A nanobody meets a helix-turn-helix protein

The surface this nanobody covers is a patch of helices and connecting loops on a DNA-binding helix-turn-helix protein from Eubacteriales. It mixes hydrophobic side chains, charged groups and exposed backbone.

Target: MVREKYKSFYARKKKQSAERAYIMEKQKKTWNKIIGENIRRLRISHNETQAELGESIGYGSTTIANYESGERLPDLITAYAIAQRYHVEMEKLMEEDFTNREYKEN

Starting nanobody: QVKLEESGGGLVQAGGSLRLSCAASERAERIGLMAWFRQAPGAEREFVAVIFWAVGGTYYADSVKGRFTISRDNAKVTVYLQMNNLKREDTAVYFCAVRRWQEDPGPGDSLQYWGQGTQVTVSS

Modelled complex:
Amino acid sequence: MVREKYKSFYARKKKQSAERAYIMEKQKKTWNKIIGENIRRLRISHNETQAELGESIGYGSTTIANYESGERLPDLITAYAIAQRYHVEMEKLMEEDFTNREYKEN
Amino acid sequence: QVKLEESGGGLVQAGGSLRLSCAASERAERIGLMAWFRQAPGAEREFVAVIFWAVGGTYYADSVKGRFTISRDNAKVTVYLQMNNLKREDTAVYFCAVRRWQEDPGPGDSLQYWGQGTQVTVSS
């Protein structure tokens, strides 16, 4: 399931040396961008500010901005909480197609 | 430094109930979230439930949805886990964890403080 794919991604990064560092950084940037775009579109479609979403997960608006720009990947708990807030399954946060299908109103 | 004190674990028959408690040595307004994790022998620690302190939003692992309820008492800065219809698979050490509220915790943030754990054993 998506939750295990999310966890498996993080777990595998710990098992290899210098090659792991390079691969981990590239993969992390890819997932950060996909998830960040999905979060932004979900938030905007629900007419919420970054500050409002941040408050719901115990962070400020700066953290939300960093998630949405792809600068930072939310941890598993935070990602699942965002998905639940916007009534989507966790797996949809990780799908590029979800970004195109769920972004209906801007 | 935040200290967490769990209680409420024990031995229970399958189908039974237990209520876990975890008191934090921190002011409520400094808490971002509190969560329960569990670890069975030979397994990795796994997420069970979380409550986001300011707004009271809750979230559960699929394996416990409908059976477990997380709640809080702001005055006591205490989180609870009501566990109903317990199954053999719920046997584990249960850990309380807290993450402080921060505007931006920086890269690599994780749960900052953990309790020592309380054993829950479900017998058939």

Numbering runs sequentially along each chain, without an antibody scheme. All structures and outcomes here are computed from models of the interface, not measured.

Initially, the binder's CDR2 loop and framework cover the helices around target Ile77, while CDR3 lies along the target's Gly58 to Thr63 stretch. Each mutant is built on and compared with the current lead, beginning with this design.

Problem: What do p.Val55Tyr, p.Pro107Gln and p.Asp109Phe do?

Solution: The mutant is inferior by the score, with no reliable pose. Binder Val55 in CDR2 rests against target Glu55 and Ser56, where tyrosine may be too bulky. Phenylalanine also cannot keep binder Asp109's hydrogen bond to target Tyr59.

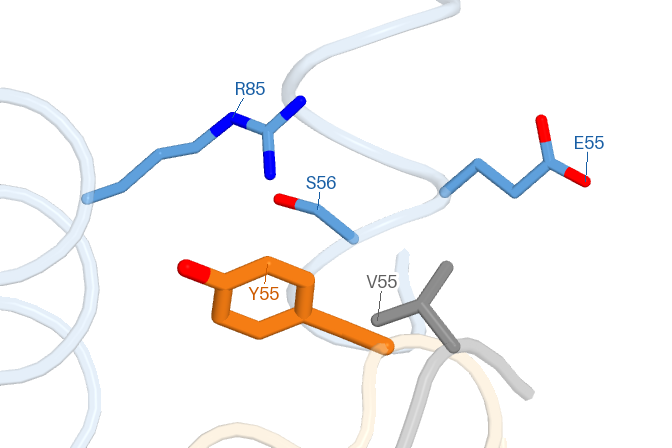
The p.Val55Tyr site near target Glu55, Ser56 and Arg85, with the old side chain gray, the new one orange and target residues blue. Each close-up shows one of several predicted models, with close polar atoms joined by dashes; the discussion ignores those that don't recur across predictions.

Problem: How do p.Gly32Glu, p.Pro105Gln and p.Gly106Asn fare?

Solution: Predicted binding is weaker, and placement is uncertain. Binder Pro105 leans on target Tyr59, while Gly32 in CDR1 and Gly106 in CDR3 only graze the target. Replacing glycine and proline may alter loop shape.

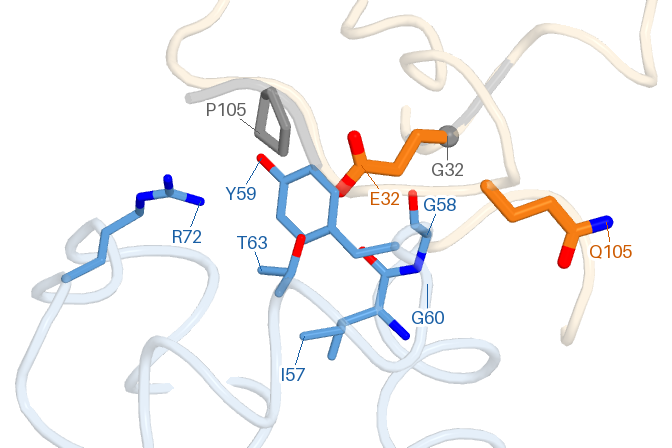
p.Pro105Gln and p.Gly32Glu, overlaid on the earlier pose near target Gly58, Tyr59 and Arg72.

Problem: What about p.Val50Gly, p.Glu103Arg and p.Gly106Gln?

Solution: Computed binding goes down, without a dependable pose. Binder Glu103 hydrogen-bonds along target Gly60 to Thr63, a site that plausibly suits a carboxylate better than arginine. Glycine also removes the side chain that binder Val50 sets against target Ile77.

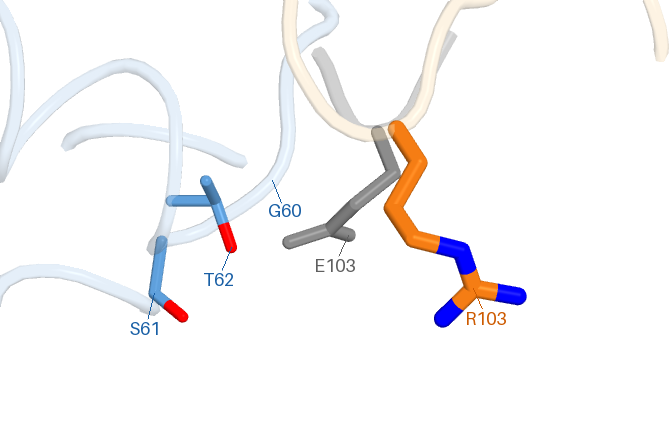
p.Glu103Arg, overlaid on the earlier pose beside target Gly60, Ser61 and Thr62.

Problem: What follows from p.Arg99Gln, p.Glu103Lys and p.Leu111Gly?

Solution: The modelled interaction gets weaker, its geometry unresolved. Binder Arg99 forms a salt bridge with target Asp75 and hydrogen bonds to Ile57, Tyr59 and Thr78. Losing its charge while reversing binder Glu103's probably matters more than replacing Leu111, which has no stable contact.

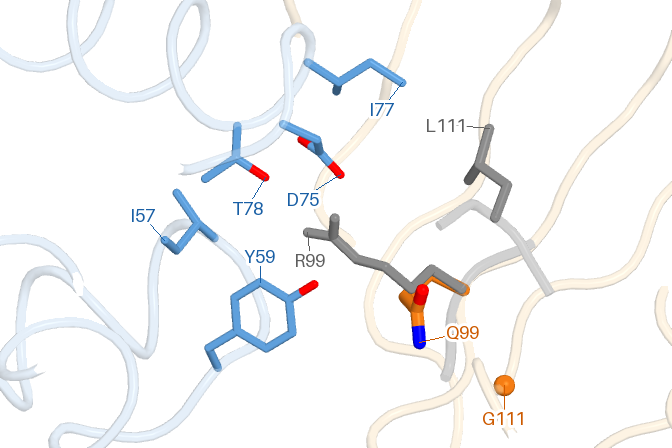
p.Arg99Gln and p.Leu111Gly, overlaid on the earlier pose near target Tyr59, Asp75 and Thr78.

Problem: How do p.Leu33Tyr and p.Asp104Leu compare?

Solution: Predicted binding is about unchanged, so the lead stays. Binder Tyr33 adds a hydrogen bond to target Asp75 and contact with Ile77. Leucine at binder 104 still meets target Thr62 but gives up the Arg72 salt bridge and hydrogen bonds to Thr63 and Asn66. Gains and losses may cancel.

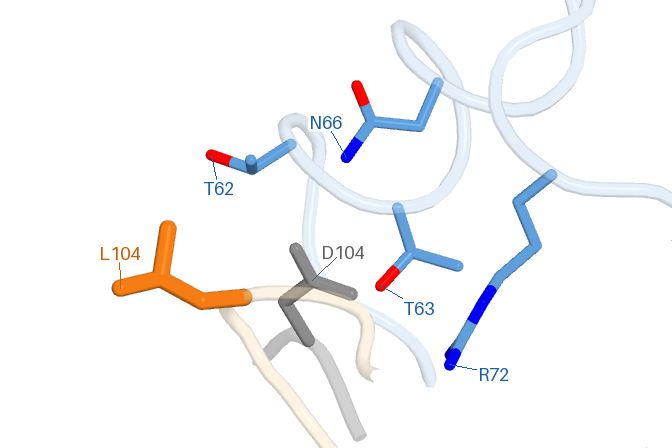
p.Asp104Leu beside target Thr62, Thr63, Asn66 and Arg72.

Problem: What happens with p.Gly32Met, p.Asp104Asn and p.Gly106Thr?

Solution: This mutant scores as inferior and has no clear placement. Asparagine removes binder Asp104's charge, but so did leucine, which makes the glycine replacements plausible suspects.

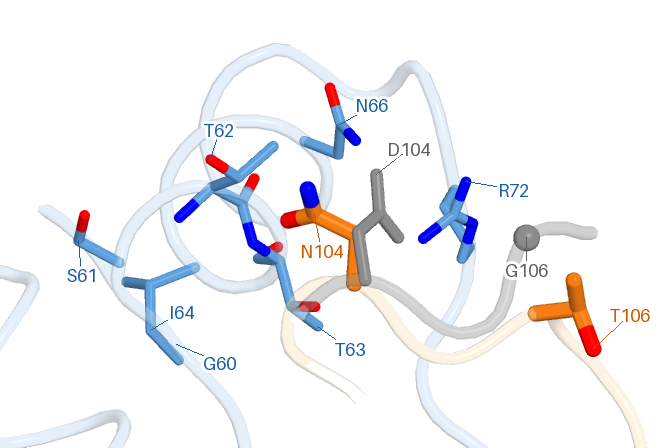
p.Asp104Asn and p.Gly106Thr, overlaid on the earlier pose near target Thr62, Asn66 and Arg72.

Problem: And p.Tyr59Asp with p.Asp104Asn?

Solution: Computed binding falls, leaving the pose in doubt. Binder Tyr59 in CDR2 lies against target Tyr80 and Gln84, a surface that a short, charged aspartate probably covers poorly.

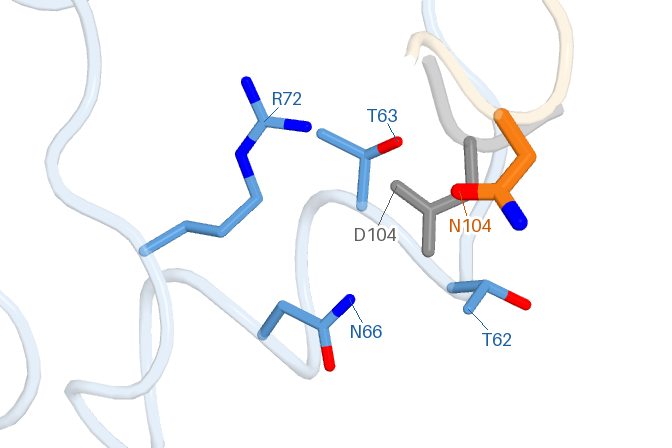
p.Asp104Asn near target Thr62, Thr63, Asn66 and Arg72.

Problem: Where do p.Arg99Tyr, p.Pro105Asp and p.Gly106Glu lead?

Solution: Predicted binding weakens, and no convincing complex emerges. Tyrosine cannot replace binder Arg99's salt bridge to target Asp75, though the effects of the new acids cannot be separated from that loss.

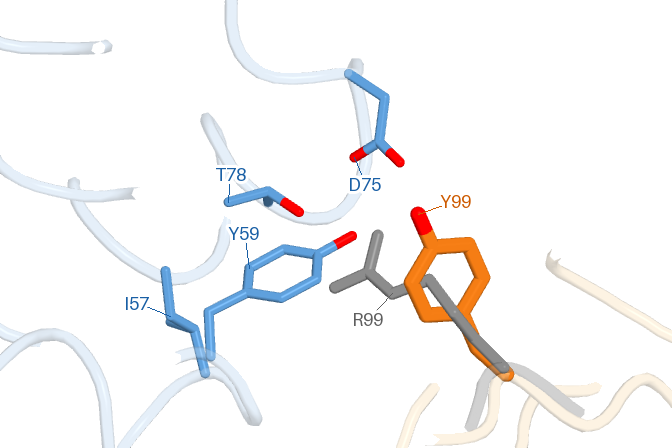
p.Arg99Tyr, overlaid on the earlier pose near target Tyr59, Asp75 and Thr78.

Problem: What comes of p.Arg99Asn, p.Pro107Leu and p.Asp109Met?

Solution: The modelled interaction weakens, with uncertain docking. Asparagine lacks arginine's reach and charge, and methionine likely forfeits binder Asp109's hydrogen bond to target Tyr59.

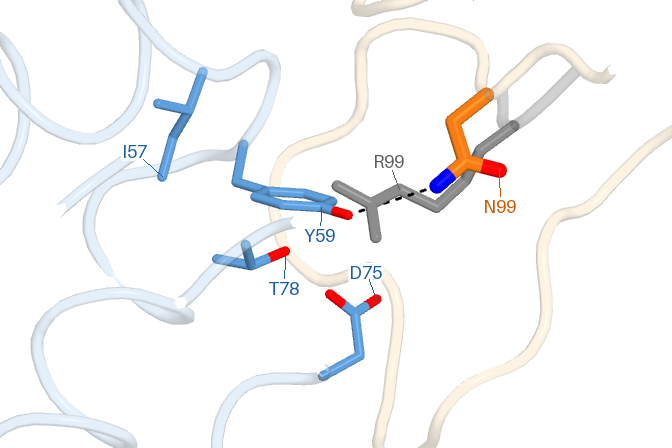
p.Arg99Asn near target Ile57, Tyr59, Asp75 and Thr78.

Problem: How do p.Tyr59Ile, p.Asp104Glu and p.Pro105Ile perform?

Solution: The score hardly moves, and the lead stands. Binder Ile59 keeps target Tyr80 and Gln84 and adds Ala81, suggesting that an aliphatic side chain fits here. Meanwhile, binder Glu104 touches target Arg72 without the salt bridge, and binder Ile105 only brushes target Tyr59.

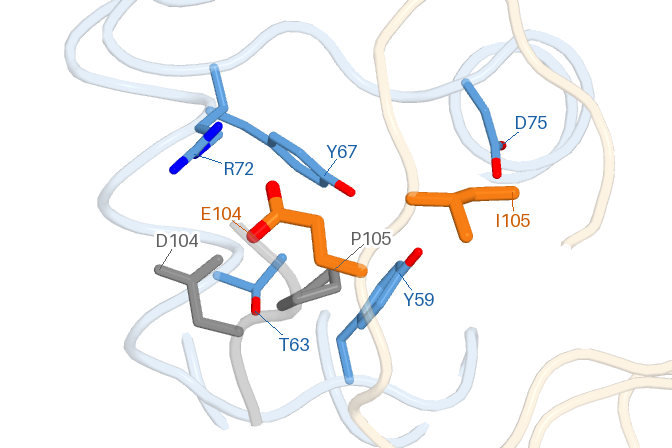
p.Asp104Glu and p.Pro105Ile near target Tyr59 and Arg72, with the old binder overlaid on the new pose.

Problem: What is the effect of p.Arg99Leu and p.Pro105Leu?

Solution: Computed binding drops, and the pose is unreliable. Leucine offers none of binder Arg99's polar bonds. Every mutant replacing this arginine so far is inferior, although none changes it alone.

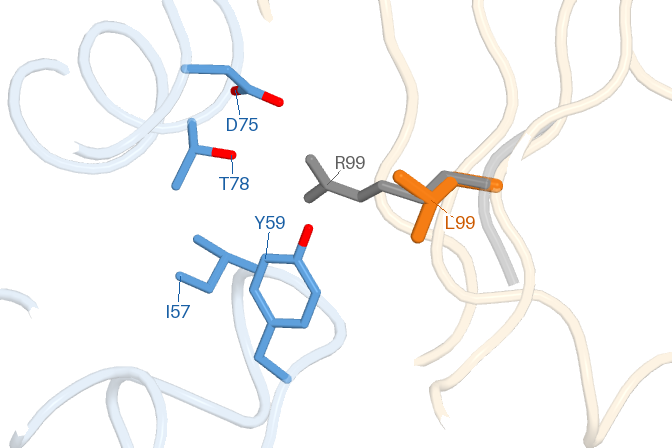
p.Arg99Leu, overlaid on the earlier pose near target Tyr59, Asp75 and Thr78.

Problem: What do p.Ala54Lys, p.Gly57Ala and p.Pro105Asp bring?

Solution: Predicted binding is stronger, and this mutant becomes the current lead. Binder Lys54 forms a salt bridge with target Glu55, which alanine scarcely reached. Binder Asp105 trades proline's contact with target Tyr59 for an Arg72 salt bridge and an Asn66 hydrogen bond, while binder Ala57 makes no lasting contact.

Both charge pairs may contribute. The earlier inferior mutant containing Asp105 probably suffered from its other mutations.

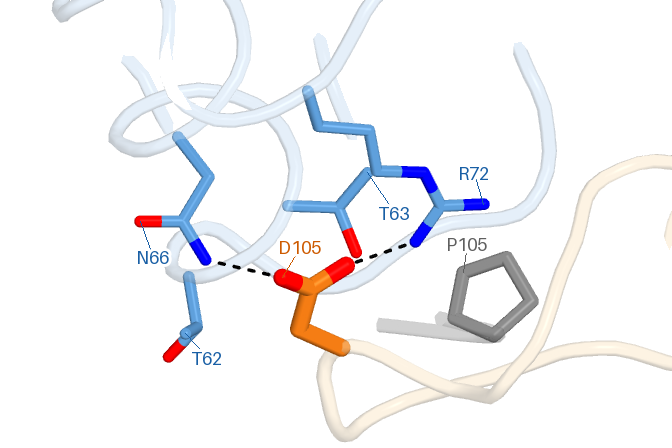
p.Pro105Asp near target Thr63, Asn66 and Arg72, with the old binder overlaid on the new pose.

Problem: What changes with p.Tyr59Leu, p.Arg100Leu and p.Gly108Lys?

Solution: The mutant is superior by the score, and all its mutations carry forward. The pose shifts, and binder Leu59 meets target Ile77, Tyr80, Ala81 and Gln84, where the previous lead's tyrosine met only Tyr80. Binder Glu103 also recovers a backbone hydrogen bond to target Gly60. Better hydrophobic fit is a plausible cause, since binder Leu100 and Lys108 make little or no contact.

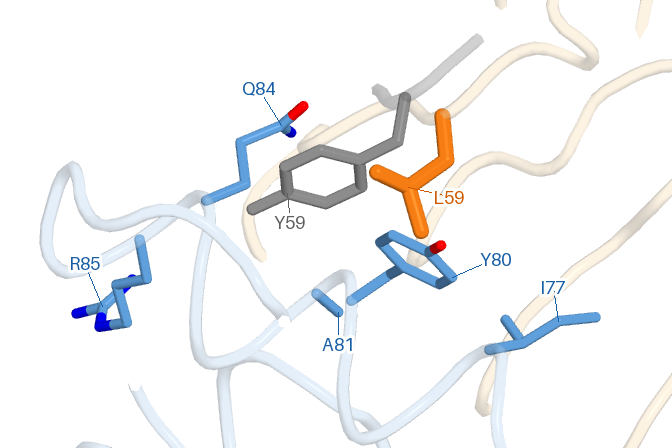
p.Tyr59Leu beside target Ile77, Tyr80, Ala81 and Gln84.

Problem: How about p.Arg99Lys, p.Asp105Arg and p.Asp109Gln?

Solution: Computed binding goes down sharply, with no trustworthy pose. Binder Asp105 pairs with target Arg72 and hydrogen-bonds to Tyr67 in the lead, so arginine there likely brings repulsion. Lysine preserves binder Arg99's charge but not its hydrogen-bonding geometry.

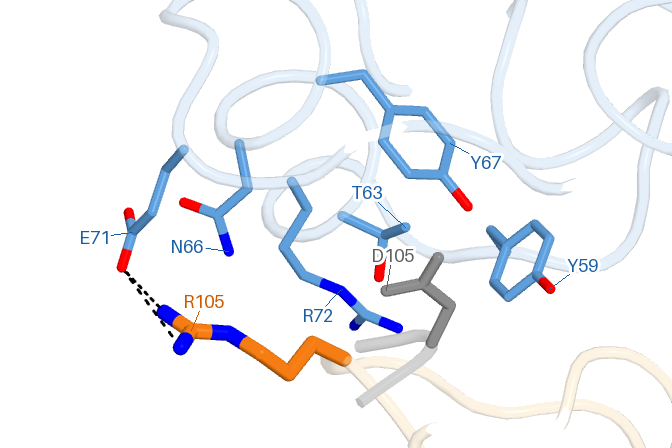
p.Asp105Arg near target Tyr59, Tyr67 and Arg72.

Problem: What results from p.Val55Gly and p.Asp104Glu?

Solution: The modelled interaction gets stronger, making this the current lead. Binder Gly55 replaces valine's contact with target Ser56 with a backbone-to-backbone hydrogen bond, and binder Ala57 now reaches target Ala81. Glycine may let CDR2 sit closer. Binder Glu104 keeps target Thr62 but loses the Arg72 salt bridge, so that bridge appears dispensable.

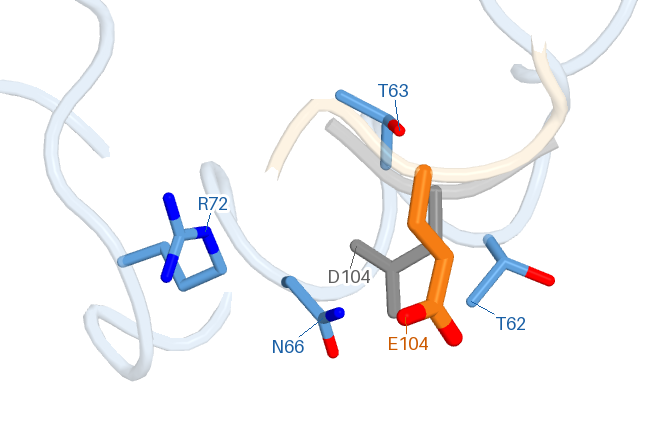
p.Asp104Glu near target Thr62, Thr63, Asn66 and Arg72.

Problem: What do p.Leu59Tyr, p.Gln102Leu and p.Glu103Ser produce?

Solution: Predicted binding is much weaker. The pose shifts, binder Ser103 keeps none of glutamate's bonds along target Gly60 to Thr63, and binder Leu102 loses the backbone pairing with target Gly58 and Gly60. Binder Tyr59 leaves target Ile77 and Tyr80 for Ala81 and Gln84. The broken CDR3 network probably explains much of the decline.

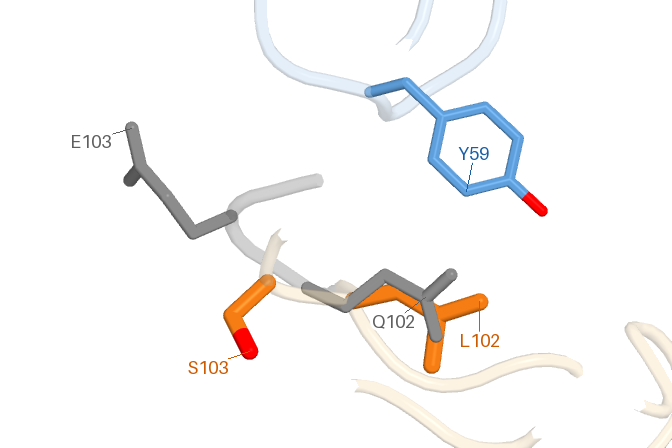
p.Glu103Ser and p.Gln102Leu near target Tyr59, with the old binder overlaid on the new pose.

Problem: How do p.Gly32Val, p.Gly55Asn and p.Asp109Ile turn out?

Solution: The mutant is far inferior by the score and cannot be placed reliably. Isoleucine removes binder Asp109's like charge near target Asp75, yet any benefit is hidden. Side chains replacing the glycines may crowd target Gly58 and Ser56.

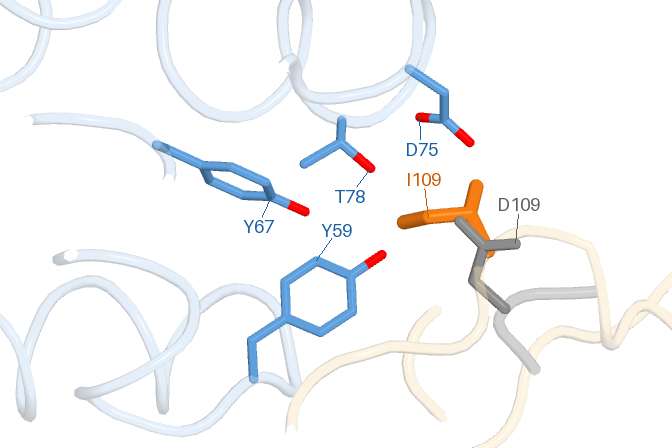
p.Asp109Ile near target Tyr59, Tyr67, Asp75 and Thr78.

The best design overall carries p.Ala54Lys, p.Val55Gly, p.Gly57Ala, p.Tyr59Leu, p.Arg100Leu, p.Asp104Glu, p.Pro105Asp and p.Gly108Lys. It is far superior to the start by the score, though its modelled interface is only moderately confident.

Final nanobody: QVKLEESGGGLVQAGGSLRLSCAASERAERIGLMAWFRQAPGAEREFVAVIFWKGGATLYADSVKGRFTISRDNAKVTVYLQMNNLKREDTAVYFCAVRLWQEEDGPKDSLQYWGQGTQVTVSS

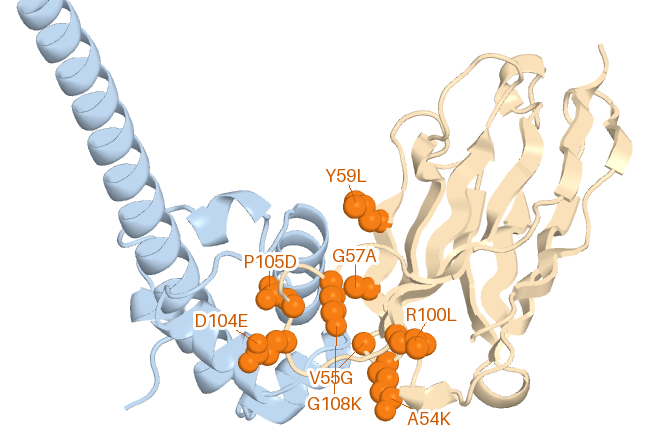
The whole final complex, target pale blue and binder pale orange, with side chains that differ from the start as orange spheres.

For this target, the predictions favor a CDR3 that hydrogen-bonds along the target's Gly58 to Thr63 stretch through binder Trp101, Gln102 and Glu103, with Arg99 against target Tyr59. They favor opposite charges on either side: binder Asp105 for target Arg72, and binder Lys54 for target Glu55. Over target Ile77, Tyr80 and Ala81, they favor hydrophobic side chains such as binder Phe52 and Leu59, with glycine at binder 55 pairing with target Ser56. Binder 104 is more tolerant.

The models argue against replacing binder Arg99 or Glu103, putting a positive charge at binder 105 or an acid at 59, and adding side chains at binder glycines 32, 55 and 106. Because every mutant combines mutations, these preferences remain inferences.